The target was a DUF4224 domain-containing protein from Comamonas.

Target sequence: MSTFLTPDEIKELTGIARGKAGKTREMLQAATLRTMKIPFFLNAVGRPIVTRHSIEGQAIQEDSTETWEPAFSHG

Starting minibinder: SDAELSAYYAEMALKAKSPSEFAMAHLLNARIRIKRLGYSKKELKEMENALKNVILQFGKKIGEKKKGKLAAKNFEKAFKKLAAQ

Predicted complex (target, then binder):
């Protein structure tokens, strides 16, 4: 299991395969990652670098541990 | 706030005009992740190496290879210090 997502994985994650309207694919992918609340770096040519940990560990552990289970008093 | 701060530093790197600015943006971005539990020593080392290479590539791209090497070296020292905390 690699530390960083591949370009294909970033494409699938963001749904952005090509640039549009004067914005590069990389710019659109970065904007989408920001909207998804996924932290990223940009390399020297502006391509997103995303760790696999940023999408796996954060979502799984934050949602499953805590106090939101106050018993189903709502129904 | 972490994801928004990360995006801010990524954009700062994109706008950098020197290898030292580029390296600083990446260091601050990486610091967000280093503070999070769950990054292994192997993952931190891979992150260090990847960002050093990106800094070197930036220096070459803007015709500042010597400054890129210095920035990557300074990044390495700072990164290792943060990772050791």
């Amino acid at each position: 299991m690699s530390t960083f997502l591949t370009p294909d994985e970033i494409k699938e994650l963001t749904g952005i395969a090509r640039g549009k309207a004067g914005k590069t694919r990389e710019m659109l992918q970065a904007a989408t990652l920001r909207t998804m609340k996924i932290p990223f770096f940009l390399n020297a040519v502006g391509r997103p670098i995303v760790t696999r940990h940023s999408i796996e560990g954060q979502a799984i552990q934050e949602d499953s541990t805590e106090t939101w289970e106050p018993a189903f008093s709502h129904g | 706030s972490d994801a928004e701060l990360s995006a801010y530093y990524a954009e700062m790197a994109l706008k950098a005009k020197s290898p030292s600015e580029f390296a600083m943006a990446h260091l601050l971005n990486a610091r967000i992740r280093i503070k999070r539990l769950g990054y292994s020593k192997k993952e931190l080392k891979e992150m260090e190496n990847a960002l050093k290479n990106v800094i070197l590539q930036f220096g070459k791209k803007i015709g500042e290879k010597k400054k890129g090497k210095l920035a990557a070296k300074n990044f390495e020292k700072a990164f290792k210090k943060l990772a050791a905390q």

All structures and binding outcomes described here came from computational prediction rather than measurement.

The first trial made three edits to the starting binder: Asn29Met, Arg33Phe and Gly38Tyr. On helix 2, Asn29 and Arg33 had lain against target Phe41 and hydrogen-bonded to the target backbone at Phe40 and Pro39, respectively, while loop residue Gly38 had grazed target His53. Predicted affinity fell sharply, and no reliable complex emerged. Neither methionine nor phenylalanine could supply those hydrogen bonds, a plausible cause, though no edit was isolated.

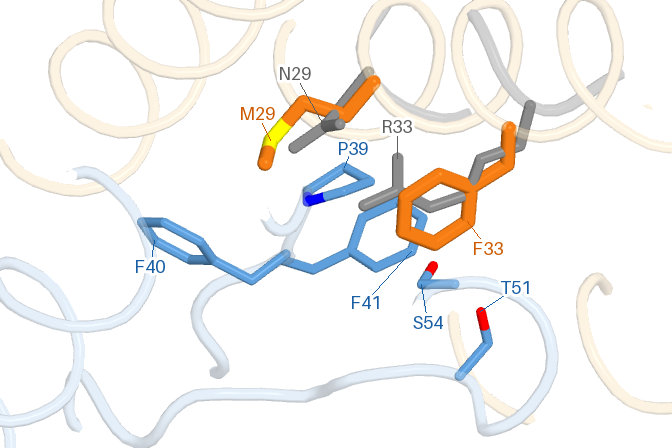
Arg33Phe and Asn29Met overlaid on the earlier pose near target Pro39, Phe40 and Phe41, with old side chains gray, new ones orange and target residues blue. Only one of the repeated predictions is pictured each time, with dashes for its possible hydrogen bonds; a bond that most other predictions lack is treated as absent in the text.

The second trial combined Ser6Gly, Ala10Gln and Asn29Tyr. Like Asn29, Ser6 on helix 1 had hydrogen-bonded to the backbone of target Phe40, and Ala10 had nestled against target Phe40, Phe41 and Leu42. Computed binding went far down, and the binder could not be placed with confidence. Lost hydrogen bonds and crowding by larger side chains may both have contributed.

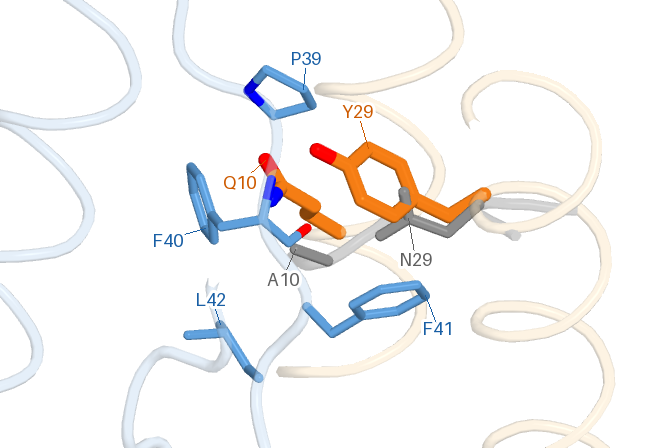
Ala10Gln and Asn29Tyr overlaid on the earlier pose, beside target Pro39 through Leu42.

Next, Met47Pro replaced a helix 3 residue that had touched target Phe41. The variant ranked far lower, with no dependable binding mode. Proline lacks the amide hydrogen a helix needs, so it probably distorted helix 3 while also removing a hydrophobic contact.

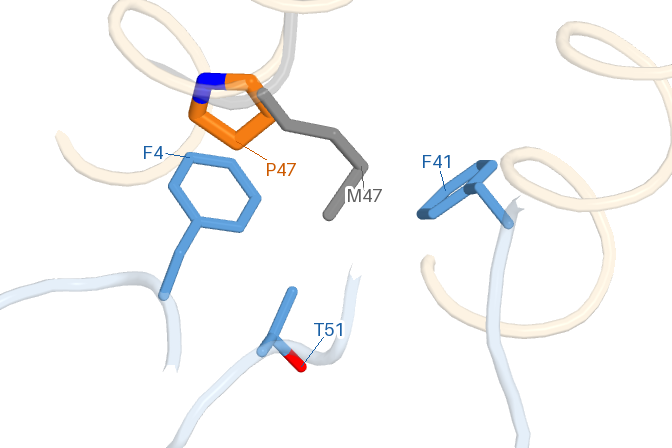
Met47Pro superimposed on the earlier pose, with target Phe4, Phe41 and Thr51.

Leu37Asn altered a binder loop residue that had only brushed target His53. Predicted affinity rose, and this variant replaced the starting design as the incumbent. The backbone of Asn37 hydrogen-bonded to His53, and binder Tyr39 gained packing against target Thr51. Since the new bond came from the backbone, asparagine may have helped by letting the loop settle differently.

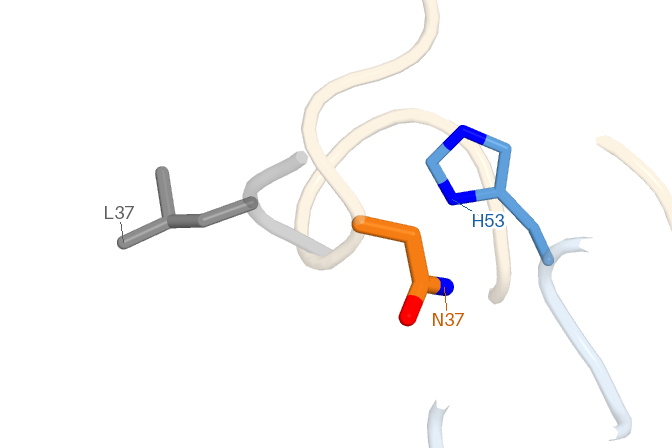
Leu37Asn beside target His53.

With Asn37 carried forward, the fifth trial added Ala10Leu, Asn29Ile and Glu46Gln. Ala10 and Asn29 had both met target Phe40 and Phe41, while Glu46 on helix 3 had hydrogen-bonded to target Thr3. Computed binding dropped steeply, leaving the new contacts uncertain. Leucine may have been too bulky, and isoleucine lacked a hydrogen-bonding group, but their effects could not be separated from that of Glu46Gln.

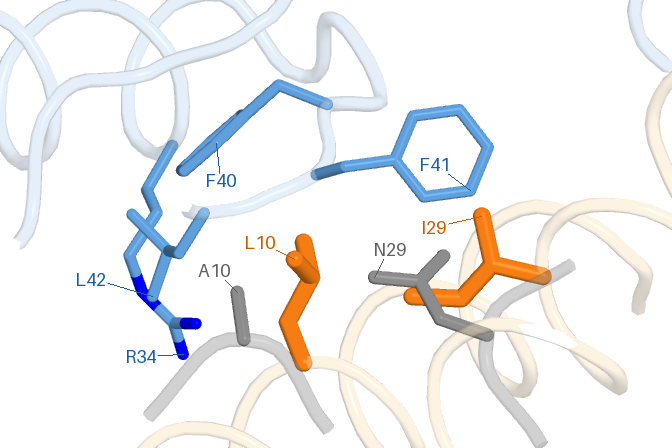
Ala10Leu and Asn29Ile with target Arg34, Phe40, Phe41 and Leu42.

Ala3Pro changed a residue near the start of helix 1 that had rested on target Lys37. Predicted affinity was essentially unchanged, and the incumbent stayed. Proline kept the same contact, and was probably tolerated because a helix's first turn does not need its amide hydrogen.

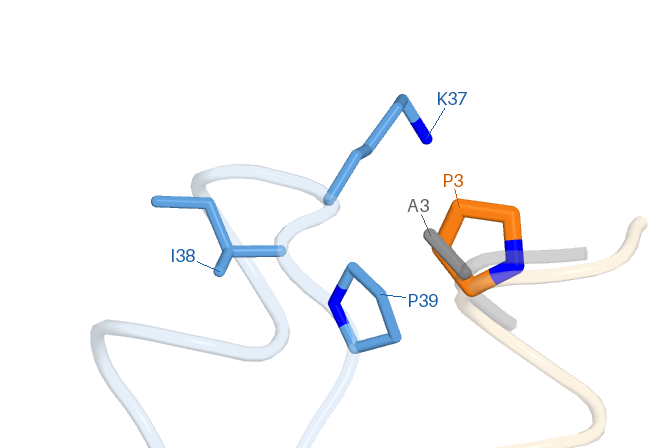
Ala3Pro with target Lys37, Ile38 and Pro39.

The seventh trial was Arg33Lys. In the incumbent, Arg33 lay across target Pro39 and Phe41 and hydrogen-bonded to target Ser54. The edit was expected to reduce affinity. Lysine kept the packing but not the hydrogen bond, and the backbone bond to target His53 shifted from binder Asn37 to Gly38. Positive charge alone seemed insufficient, perhaps because lysine lacked arginine's flat, polar end.

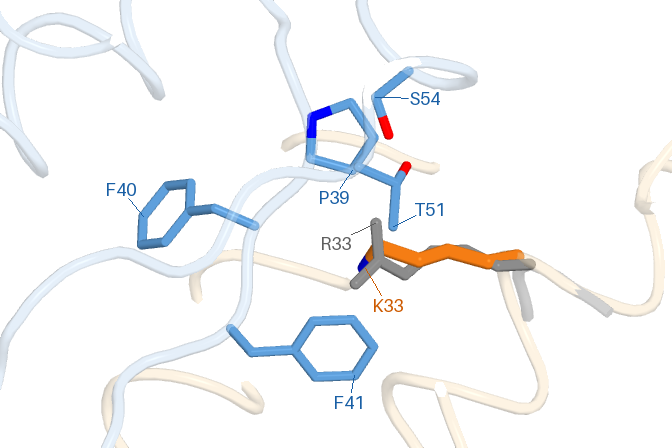
Arg33Lys with target Pro39, Phe41 and Ser54.

Arg33Glu, Glu46Ser and Gln57Trp came together. Arg33 had contacted target Pro39, Phe41 and Ser54, Glu46 had bonded to target Thr3, and Gln57 on helix 3 had scarcely reached target Ala44. The design ranked far below the incumbent and gave no trustworthy complex. Charge reversal at position 33 or shortened reach at 46 could have been responsible, as could the bulky tryptophan.

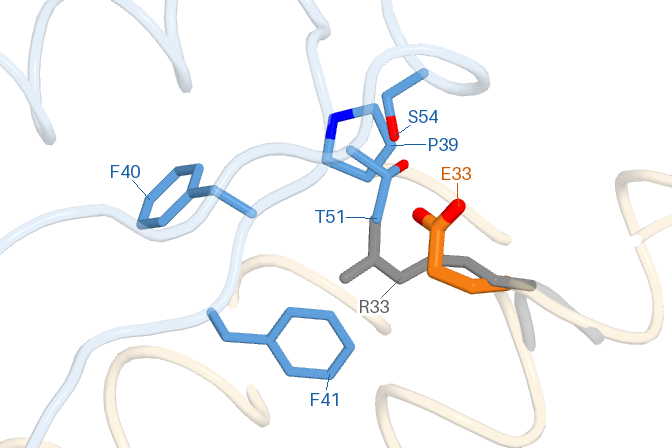
Arg33Glu overlaid on the earlier pose, near target Pro39, Phe41 and Ser54.

Ala50Ser added a hydroxyl to a helix 3 residue that had sat against target Phe4. Computed binding went down. Serine still touched Phe4, but binder Met47 lost its contact with target Phe41. A polar group was probably unwelcome in this hydrophobic patch and may have nudged the helix.

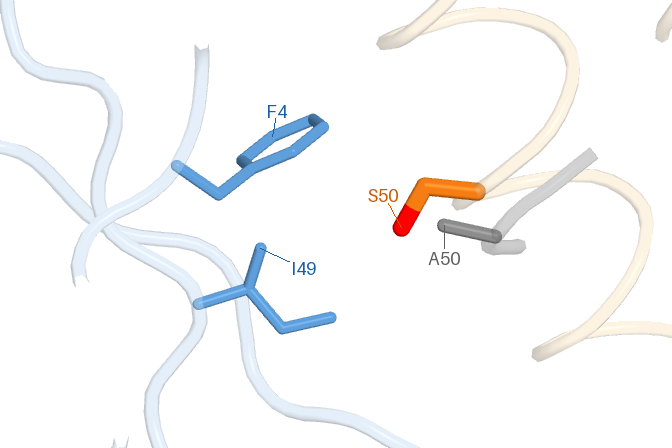
Ala50Ser with target Phe4 and Ile49.

The tenth trial made Ser6Thr, where serine had fitted against target Pro39 and bonded to the backbone of target Phe40. Predicted affinity plunged, and no convincing pose remained. Because threonine retained a hydroxyl, its extra methyl was the likely problem, either crowding the target or turning the hydroxyl away from its partner.

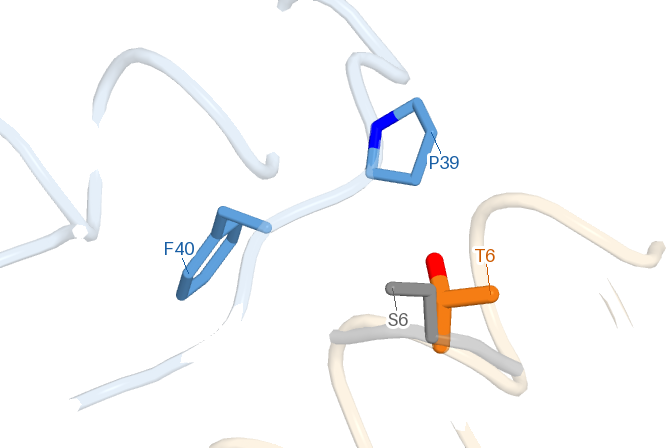
Ser6Thr beside target Pro39 and Phe40.

Another trial grouped Ser6Asn, Ala30Gly and Glu46Leu. Ser6 and Glu46 had hydrogen-bonded to target Phe40 and Thr3, respectively, and Ala30 on helix 2 had touched target Phe41. The variant ranked much lower, and its placement was unreliable. Both hydrogen bonds may have been disrupted, and glycine may have loosened the helix, but the share of each edit was unknown.

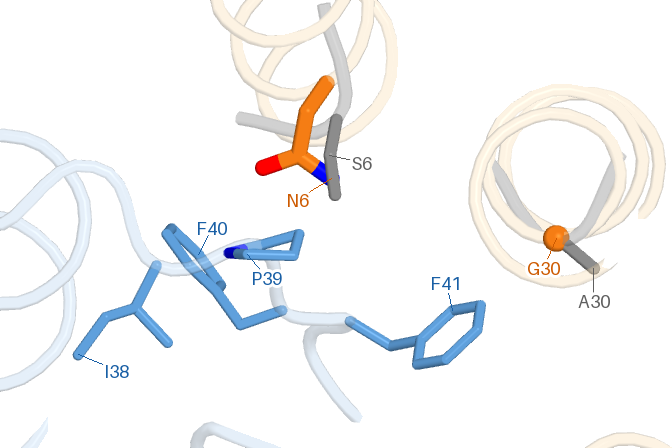
Ser6Asn and Ala30Gly superimposed on the earlier pose, with target Ile38 through Phe41.

Tyr39Glu replaced a binder loop residue that had hydrogen-bonded to target Thr51 and leaned on both Thr51 and His53. Predicted affinity fell. Glutamate kept only the His53 contact, suggesting that tyrosine's ring and distant hydroxyl were better shaped to span the two target residues.

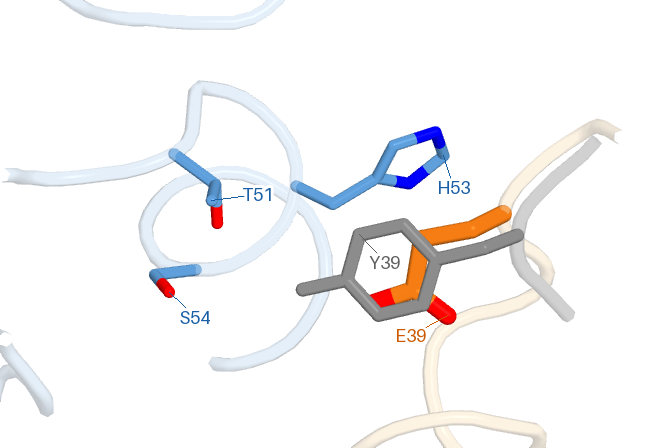
Tyr39Glu with target Thr51, His53 and Ser54.

Ser6Val, Asn29Leu and Leu51Arg followed. Ser6 and Asn29 had bonded to the backbone of target Phe40, while Leu51 on helix 3 had pressed against target Phe41. Computed binding went down heavily, with no credible arrangement of the chains. The edits put nonpolar groups at hydrogen-bonding sites and a charge at a hydrophobic one, any of which might have explained the loss.

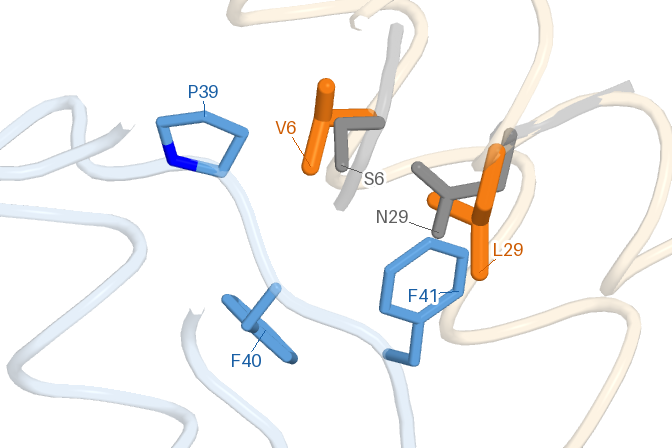
Ser6Val and Asn29Leu overlaid on the earlier pose, near target Pro39, Phe40 and Phe41.

Glu46Arg reversed the charge of the binder residue that had touched and hydrogen-bonded to target Thr3. It was expected to reduce affinity greatly, and the new contacts could not be established. Arginine is longer than glutamate and donates hydrogen bonds rather than accepting them, so it probably could not reproduce the fit at Thr3.

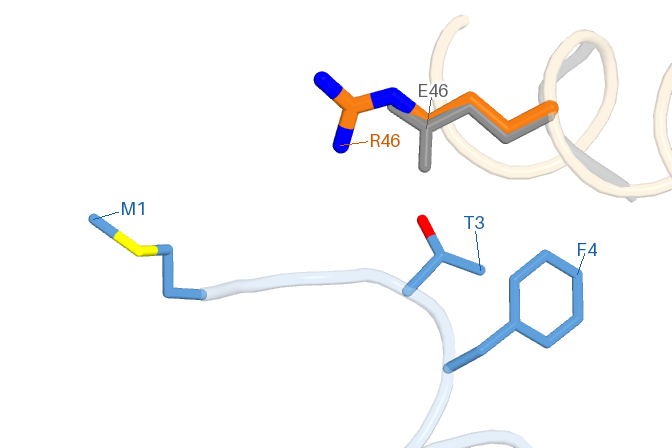
Glu46Arg with target Met1, Thr3 and Phe4.

Arg33His exchanged the binder arginine that had covered target Pro39 and Phe41 and bonded to target Ser54. Predicted affinity rose sharply, and His33 joined Asn37 in the incumbent. Histidine lay against target Pro39, Phe40 and Phe41, although the Ser54 bond and the bond from binder Asn37 to target His53 were both gone. A compact, flat, polar ring apparently suited this surface well enough to make those bonds dispensable.

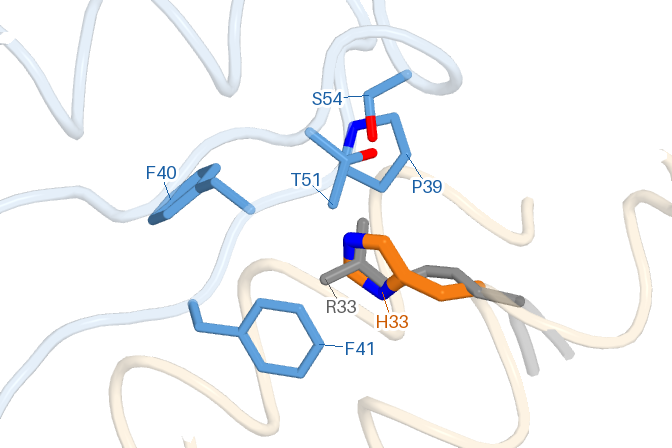
Arg33His with target Pro39, Phe40, Phe41 and Ser54.

The next trial applied Ser6Ala, Ala7Leu and Glu43Tyr. Ser6 had bonded to target Phe40, Ala7 had sat against target Arg34 and Phe40, and Glu43 on helix 3 had touched target Thr3 and hydrogen-bonded to target His53. The variant ranked far lower, without a well-defined complex. Loss of the serine hydroxyl and added bulk at the other two sites were all possible causes.

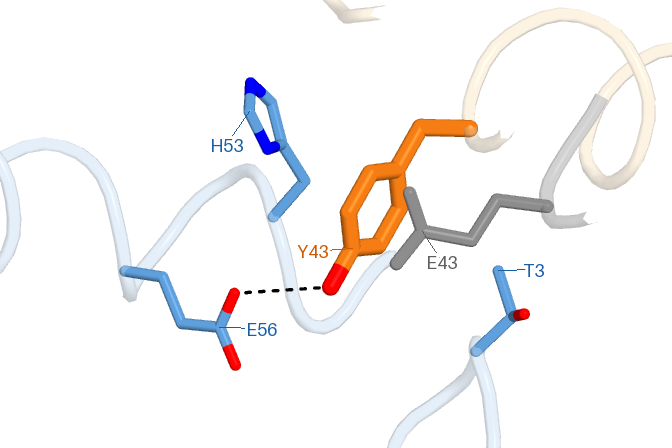
Glu43Tyr with target Thr3, His53 and Glu56.

Ala3Pro was then combined with His26Gln and Val54Ser. Ala3 had touched target Lys37, His26 on helix 2 had met target Phe41 and bonded to the backbone of target Leu42, and Val54 on helix 3 had rested on target Asn43. Computed binding went up, and all three edits were kept. Gln26 preserved the backbone bond but lost Phe41, while binder Pro3 and Ser54 retained their partners. Binder Leu14 and Phe22 newly reached target Gly46 and Asn43, respectively, suggesting a subtle reseating. Ala3Pro alone had been neutral, which pointed toward the other two edits, but neither was isolated.

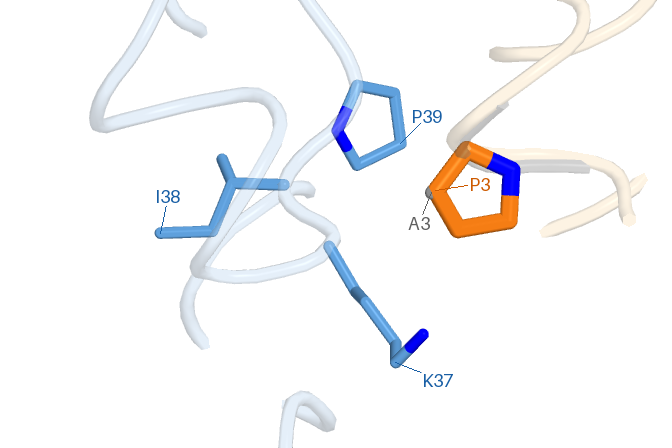
Ala3Pro near target Lys37, Ile38 and Pro39.

The best design overall carried Ala3Pro, His26Gln, Arg33His, Leu37Asn and Val54Ser. It ranked far higher than the start and had a confidently predicted interface.

Final sequence: SDPELSAYYAEMALKAKSPSEFAMAQLLNARIHIKRNGYSKKELKEMENALKNSILQFGKKIGEKKKGKLAAKNFEKAFKKLAAQ

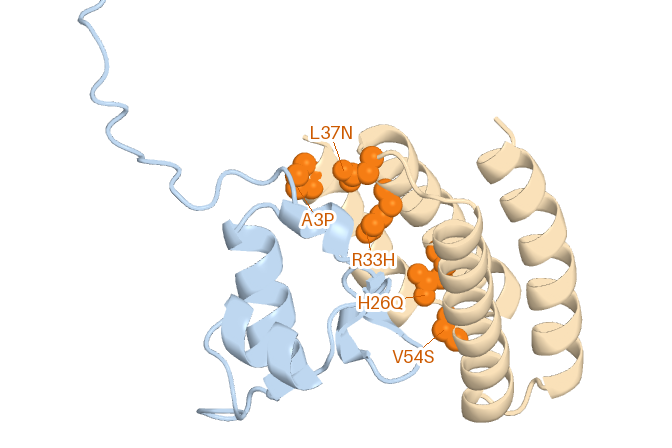
The final complex, with the target pale blue, the binder pale orange and side chains that differ from the start as orange spheres.

The predictions favored a binder that hydrogen-bonded to the target backbone at Phe40 and Leu42 while enclosing target Phe41. Binder Ser6, Asn29 and Gln26 supplied the bonds, and Ala10, Ala30, His33, Met47 and Leu51 surrounded the ring. Single edits supported a small, unbranched hydroxyl side chain at position 6 and histidine over arginine or lysine at 33. Nearby, they favored asparagine at 37 and tyrosine at 39 for the target patch around Thr51 and His53, glutamate at 46 for target Thr3, and nonpolar alanine at 50 for target Phe4. The salt bridge from binder Glu11 to target Arg34 was retained but never tested.

The predictions argued against proline within helix 3, branching at position 6, arginine at 46 and added polarity at 50. Bulk at positions 7 and 10, hydrophobic replacements for Asn29 and a charge at 51 also looked unfavorable, though that evidence came only from combined edits.